Editing a minibinder against a DUF882 protein

The target is a DUF882 domain-containing protein from a Geminicoccaceae bacterium, and the sequence used here may be a single domain of it.

Target sequence: METEAAPIRIGRRALLARSPAIVAGGLIAASSASHALASPPTGPFPAGVPVPATRPASLLPPTRGVALVQPNTDERLDATYMRDGRADDGALAEINHLMRDWHTGDVIEIDQGLIDLLCTLQHYVGDGRPIEVFSAYRTKKTNDWLRRHGRATAKHSLHIEGMAVDMHIPGVRLRTVRDAARALNAGGVGYYPRSGFVHIDTGPVRYW

The binder is a helical miniprotein of 79 residues.

Starting binder: MSRDERLKEEILKEIKKEFPKASKEEIELIKEMIEEFFEAFPNASDDTVEAFEAELFRALKFLNVEKFYKKFKEALKAL

Here is the predicted structure of the unmutated complex.
């Protein structure tokens, strides 16, 4: 391998992508990260930097977008859902579709506060990298099935309301996403390091 | 028993503990992925093993395990 003292190169990151940890995690991350080359300016949310207690919408420009991936359906979306302060109903419909109950196909209108929260995280700690959405809207039927099969715990899940998402951002440390979400003070934040995801919702502010 | 053999047993044990209602088919695919991972990456670092374990947990929690298995096999062939 390359010896020390060489400048950090794209080759070292490509080598790390071939290592066992990066290949296993990178199977999903590499297919997502190949399109996440846009680098936003350094935001106010590097690790350890306090985030204002105001709601996410007060931190966002009048033009807003998200880049999302649903790993189970392989669907990808890069949608500008707000343009010059006006909602784009077509883009919102695409977001609702991606964040649907993939078990049943049922679509709900996803809480816009949740979408704004994802936009904020993606912009300020994700460097524009796509968010992998593992679970968002769940019908009551799906939520009950998941609980019965030991894959979800909450009977009254905000996932049923279209107000919650289980996610991570490939290439970003999970605790960085957790800490930024907690600092936004916009709802619940659950940390699941063994499974490598964070739960984010727009319900009462709380964390676990 | 070797470190890798102990880790294979520990990973499968933890998966069965967390997902006691996983189907027989799902568990067989998980077991095959564990075997193939350590065959491809003998003596993998603890960090590497933890990352792999997280992928398996997410696959059982959120994904269609058979679809994830196919992607895992494709990634191994690219090595």
């Amino acid at each position: 391998m390359e010896t020390e003292a060489a400048p950090i190169r794209i080759g070292r990151r490509a080598l790390l992508a071939r290592s066992p940890a990066i290949v296993a995690g990178g199977l999903i991350a590499a297919s997502s990260a190949s399109h996440a080359l846009a680098s936003p300016p350094t935001g106010p949310f590097p690790a350890g930097v306090p985030v204002p207690a105001t709601r996410p919408a007060s931190l966002l420009p009048p033009t807003r977008g998200v880049a999302l991936v649903q790993p189970n359906t392989d669907e990808r979306l890069d949608a500008t859902y707000m343009r010059d302060g006006r909602a784009d109903d077509g883009a919102l419909a695409e977001i609702n579709h991606l964040m649907r109950d993939w078990h049943t196909g049922d679509v709900i209108e996803i809480d816009q506060g949740l979408i704004d929260l994802l936009c904020t995280l993606q912009h300020y700690v994700g460097d524009g990298r796509p968010i992998e959405v593992f679970s968002a809207y769940r019908t009551k039927k799906t939520n009950d099935w998941l609980r019965r099969h030991g894959r979800a715990t909450a009977k009254h899940s905000l996932h049923i309301e279209g107000m919650a998402v289980d996610m991570h951002i490939p290439g970003v440390r999970l605790r960085t996403v957790r800490d930024a979400a907690r600092a936004l003070n916009a709802g619940g934040v659950g940390y699941y390091p063994r499974s490598g995801f964070v739960h984010i919702d727009t319900g009462p502010v709380r964390y676990w | 028993m070797s470190r890798d053999e102990r880790l294979k047993e520990e990973i499968l044990k933890e998966i069965k503990k967390e997902f006691p209602k996983a189907s027989k088919e799902e568990i067989e695919l998980i077991k095959e992925m564990i075997e193939e991972f350590f065959e491809a990456f003998p003596n993998a670092s603890d960090d590497t093993v933890e990352a792999f374990e997280a992928e398996l947990f997410r696959a059982l929690k959120f994904l269609n395990v058979e679809k994830f298995y196919k992607k895992f096999k494709e990634a191994l062939k690219a090595l």

The site on the target combines strand residues (including F134, S135, D166, Y192 and F197), loop residues (including N72, W102, H103, R151, R194 and S195) and helical patches around P20 and W145. At the start, the binder's third helix lays F57, R58, K61 and F62 against it. Binder E14 and E18 form salt bridges with target R194, binder E26 with target R151, and binder K67 and K71 with target D74.

All structures and binding outcomes here are computational estimates, and none has been measured. Each mutant is made from, and compared with, the best design so far, called the template. Edits always name binder residues.

What does F72->L do in the fourth helix? Prediction: binding is essentially unchanged, and the template stays. F72 has no steady contact, while leucine rests against target L27. This small hydrophobic contact seems to add little.

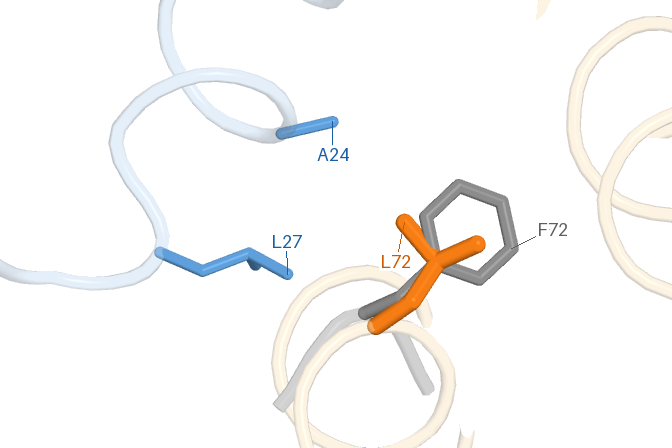
F72->L near target A24 and L27, with the old side chain gray, the new one orange and target residues blue. In every panel, a dashed line is a polar contact in that particular model; the text goes by what most predictions agree on, which may be fewer bonds.

How does K61->H fare in the third helix? Prediction: the mutant comes out ahead and becomes the template. Lysine hydrogen-bonds to the backbone of target R151 and lies against target F197. Histidine gives up that bond but meets both Y192 and F197, and a ring plausibly suits these aromatic neighbors. The pose also shifts: binder L63 moves from target N72 to W145, L146 and H149, and binder K21 and R58 each lose a hydrogen bond to the target backbone.

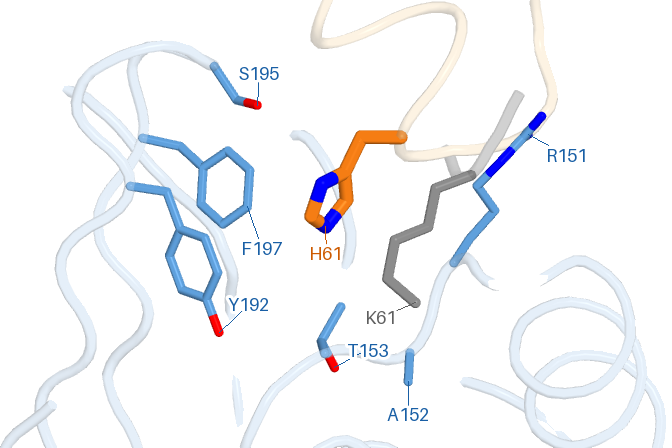
K61->H with target R151, Y192, S195 and F197.

What follows from E26->P in the second helix with D47->E in the third? Prediction: the pair diminishes binding and is dropped. Position 47 has no steady contact either way. Proline removes the salt bridge to target R151, and binder L60 and L63 lose their contacts with that arginine too. Losing the bridge may be the cost, though proline can also distort a helix.

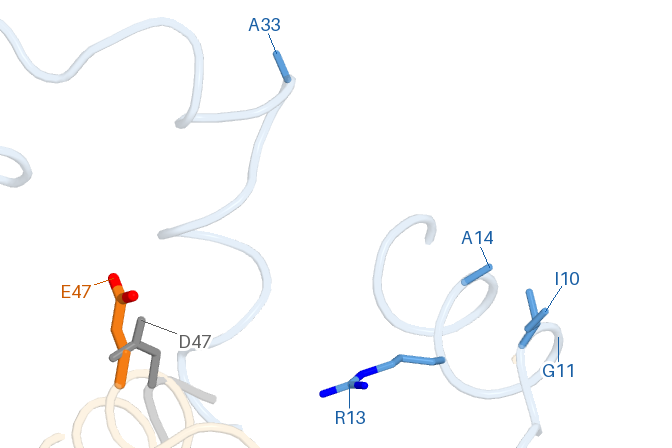
D47->E with target I10, R13 and A14.

What about E26->K with E50->L in the third helix? Prediction: this mutant underperforms in silico, so the template stands. Neither new side chain holds a contact. Binder H61 gains a hydrogen bond to target R151, but the salt bridge and the backbone bond from binder L60 disappear. Both mutants lacking E26 fall behind, suggesting that R151 favors an acidic partner, although neither isolates the edit.

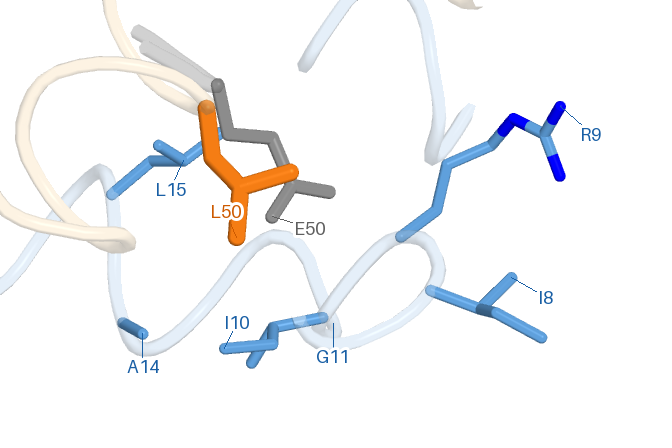
E50->L with target I8, R9, I10 and L15.

How do L7->M in the first helix and F62->W in the third compare with the template? Prediction: they come out level and are not kept. Position 7 stays off the interface. F62 sits against target F134, S135, D166 and F197, with its backbone bonded to target H103. Tryptophan preserves all this and reaches target W102, while binder H61 slips off target Y192. The pocket appears to accept a larger ring here.

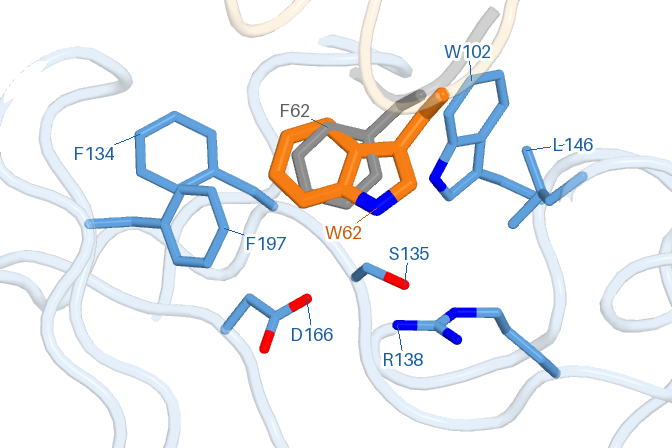
F62->W with target W102, F134, S135, D166 and F197.

What happens with L76->F and L79->W at the binder's C-terminal end? Prediction: the mutant is a poorer binder and is set aside. Both leucines touch target V23. Their replacements meet target L15 instead, with W79 also against R12, and binder A75 loses V23 as the pose shifts. The bulky rings may force a less favorable arrangement of the target's N-terminal stretch.

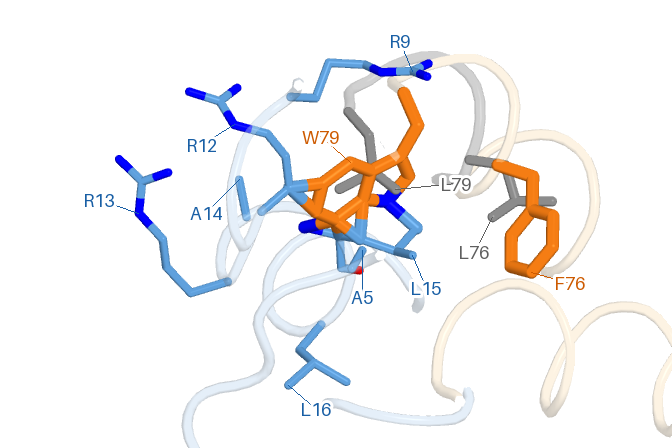
L76->F and L79->W with target R12, L15 and L16.

What is the effect of L63->G, in the loop after the third helix, with L79->Q? Prediction: the mutant outperforms the template in silico and replaces it. L63 lies against target W145, L146, H149 and R151, whereas glycine only grazes that area. Q79 lets go of target V23, and binder K67 settles against target N72. Lost packing does not explain a gain. Glycine may ease the turn between helices, but the two edits cannot be separated.

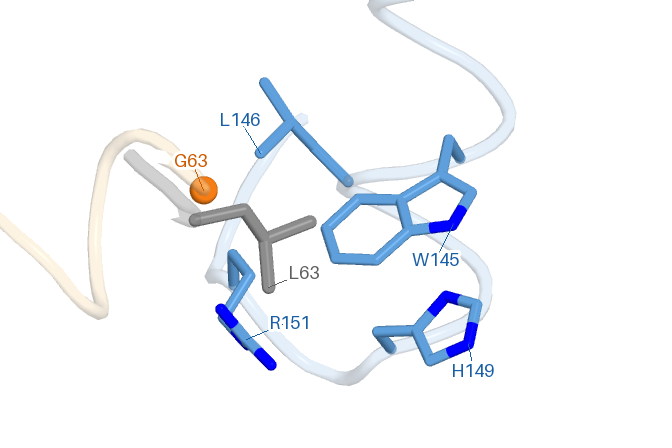
L63->G with target W145, L146, H149 and R151.

Where do F57->R in the third helix and K67->L in the fourth leave the design? Prediction: they boost binding, and both are carried forward. Arginine lies along target R194 and S195 as phenylalanine did, despite bringing like charges together. Leucine gives up lysine's hydrogen bond to the backbone of target N72, but stays against that residue and adds target W102, a natural partner for a hydrophobic side chain. Binder A54 now meets target S195, and binder R58 meets target F197. Either edit could be responsible.

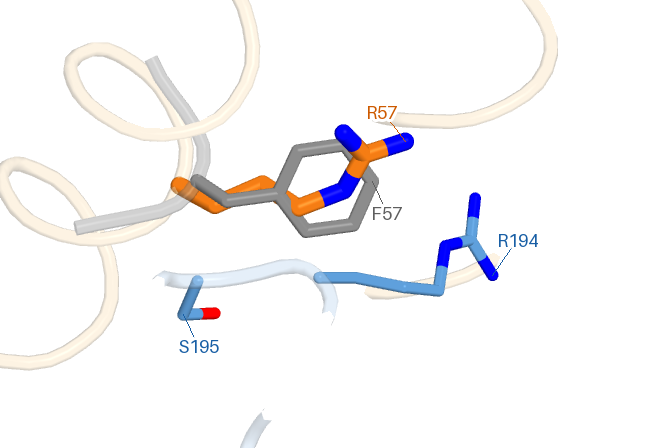
F57->R with target R194 and S195.

What does the charge reversal E14->R do in the first helix? Prediction: it makes no appreciable difference, and the template keeps E14. The salt bridge to target R194 goes, and arginine finds no steady partner. That bridge therefore seems dispensable.

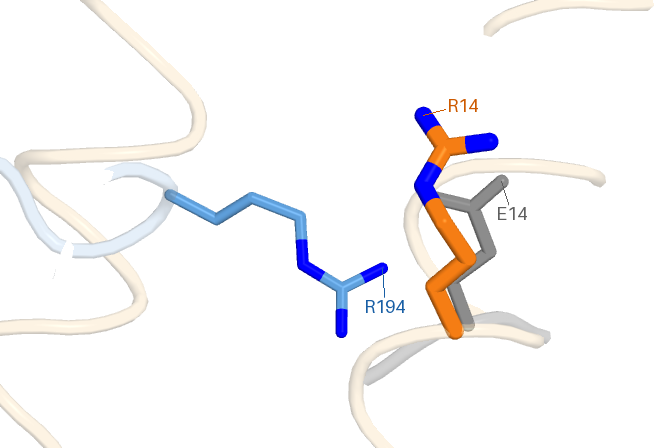
E14->R with target R194.

How does R57->H fare? Prediction: the mutant comes out behind, and R57 stays. Histidine still touches target R194 and S195 and removes the close pairing of like charges, but binder A54 loses S195. Arginine's long, flexible chain may fit along this loop better than a ring does, enough to offset any repulsion.

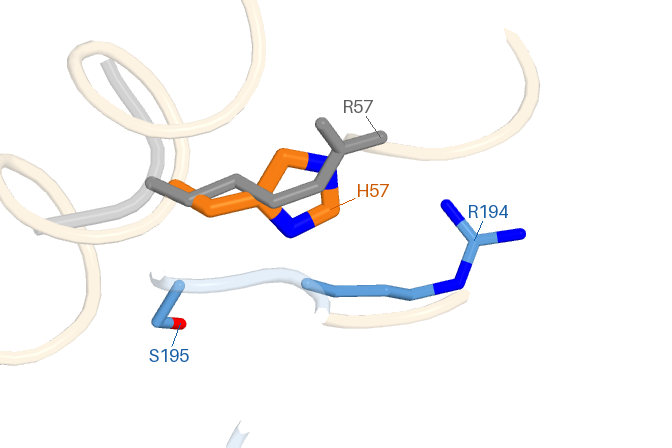
R57->H with target R194 and S195.

What comes of E55->Q with F62->L, both in the third helix? Prediction: binding is diminished, so neither is kept. E55 has no steady contact, while glutamine touches target A24 and bonds to its backbone. Leucine retains only target F134, losing S135, D166, F197 and the backbone bond to H103. The underfilled pocket is the likelier cause.

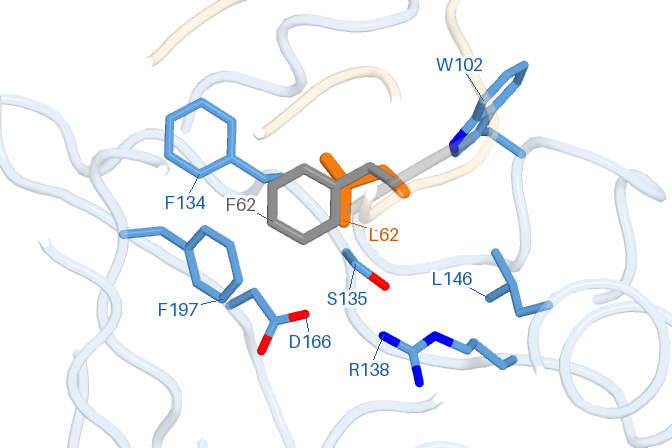
F62->L with target F134, S135, D166 and F197.

And F62->L with N64->A at the start of the fourth helix? Prediction: this is a poorer binder than the template, which remains. L62 keeps the backbone bond to target H103 this time, but its side chain again reaches only target F134. Alanine stays against target W102 without asparagine's hydrogen bond to target N72. Both losses could contribute.

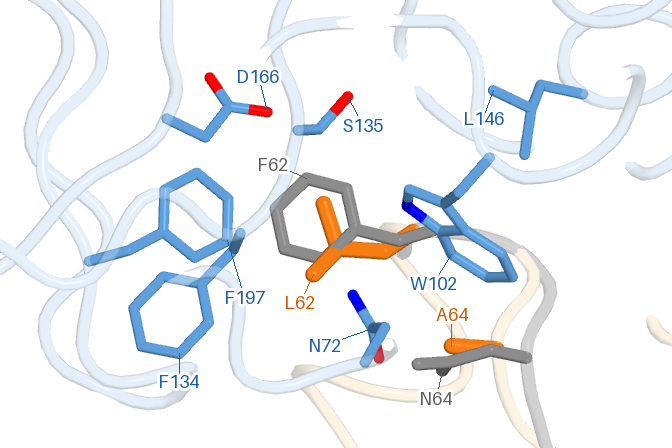
F62->L and N64->A with target N72, W102, F134 and F197.

What does E55->Q do alone? Prediction: the mutant ties with the template and is not adopted. The glutamine, unlike the glutamate, touches the target, now at I22 rather than A24. Its neutrality alone points to F62->L as the costly edit in their earlier pairing.

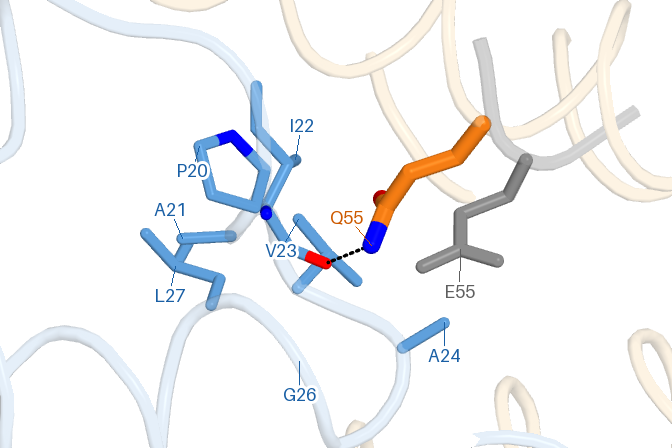
E55->Q with target I22, V23 and A24.

How does A51->L in the third helix turn out? Prediction: binding is about the same, and A51 stays. Neither side chain holds a target contact, so the added hydrophobic surface apparently has nothing to bury against.

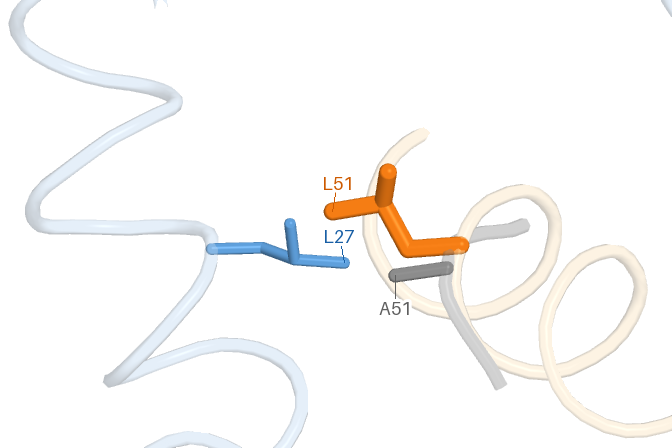
A51->L with target L27.

What is the result of F62->Q? Prediction: the mutant underperforms in silico and is discarded. Glutamine keeps target F134 and the backbone bond to H103, and adds a hydrogen bond to N72, but leaves S135, D166 and F197. Binder R58 also stops packing against target S195. As with leucine, a side chain without a broad ring seems unable to fill the pocket, and the new bond does not compensate.

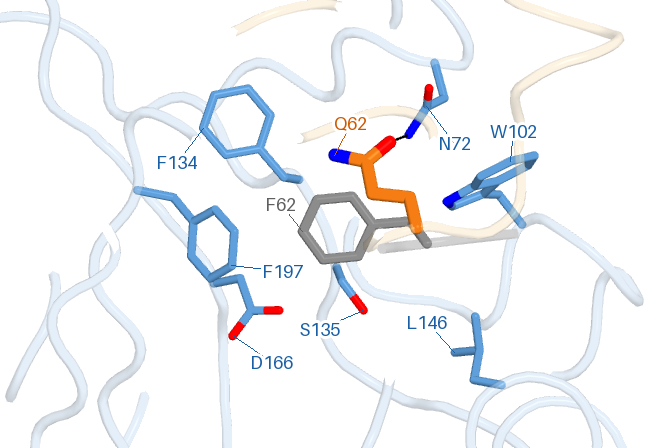
F62->Q with target N72, F134, D166 and F197.

What do T48->A and E55->Q do together in the third helix? Prediction: the outcome is even, and the template is retained. Neither original residue has a steady contact. Alanine meets target P20, while glutamine only brushes target A24 and G25. Q55 sits differently in each mutant, which suggests that this part of the target offers no fixed foothold.

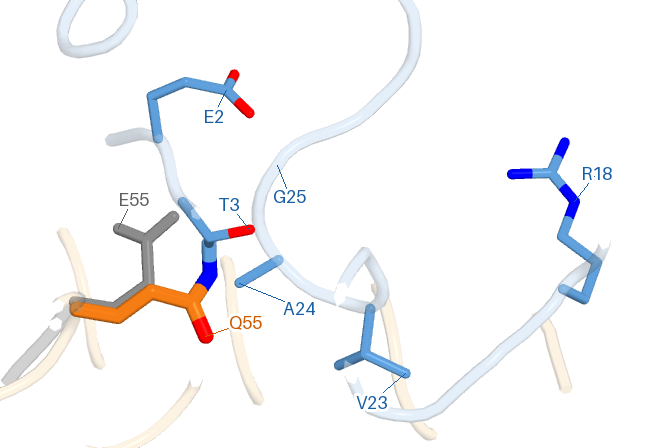
E55->Q with target V23, A24 and G25.

How does K21->G, in the loop after the first helix, fare with F62->W? Prediction: the mutant comes out behind and is not carried forward. Lysine lies against target H149 and G150, which glycine hardly reaches. Tryptophan keeps the pocket contacts and adds a hydrogen bond to target D166, while binder R58 loses target F197. The earlier tolerance of W62 casts suspicion on K21->G, but that was on a different template.

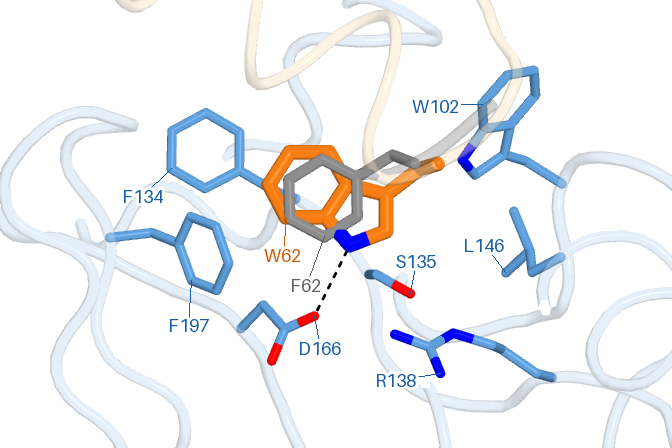
F62->W with target F134, S135, D166 and F197.

What follows from F41->Y, in the loop before the third helix, with R58->W? Prediction: the mutant is a far poorer binder, and the template stands. F41 has no steady contact, whereas R58 lies against target F134, S195 and F197 and bonds to the backbone of S195. The mutant cannot be placed reliably on the target, so its contacts are unknown. A rigid indole plausibly fails to fit where arginine does, though F41->Y is not ruled out.

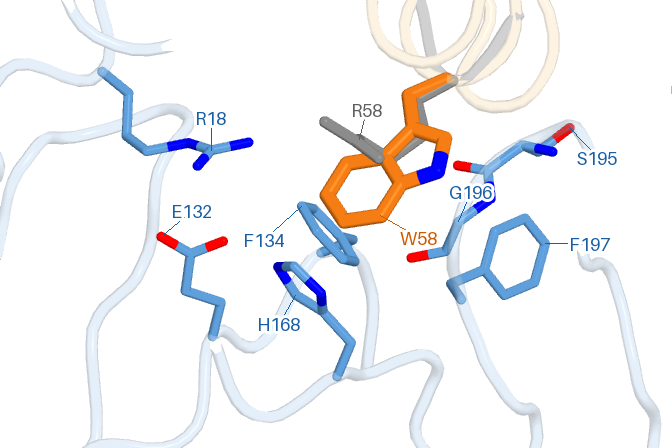
R58->W, laid onto the template's pose, with target F134, S195, G196 and F197.

The best design overall carries F57->R, K61->H, L63->G, K67->L and L79->Q. It is a far better predicted binder than the start, and its interface is modelled with confidence.

Final binder: MSRDERLKEEILKEIKKEFPKASKEEIELIKEMIEEFFEAFPNASDDTVEAFEAELRRALHFGNVELFYKKFKEALKAQ

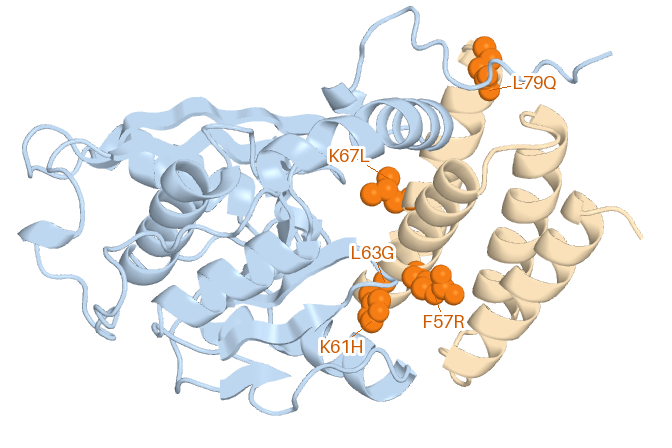
The final complex, with the target pale blue, the binder pale orange and side chains that differ from the start as orange spheres.

The predictions favor an interface carried by the binder's third helix. Position 62 wants a large aromatic against target F134, S135, D166 and F197. Histidine suits position 61 beside target Y192 and F197, and arginine does better than histidine at 57 along target R194 and S195. Arginine at 58, against target F134 and S195, appears worth preserving.

Around that core, the evidence comes from paired edits. It favors an acid at binder position 26 for target R151, lysine at 21 against target H149, glycine at 63, asparagine at 64 for target N72, and leucine at 67 against target W102. The predictions discourage leucine or glutamine at 62, tryptophan at 58, and bulky rings at 76 and 79 together. They show no benefit from chasing extra contacts with the target's N-terminal stretch.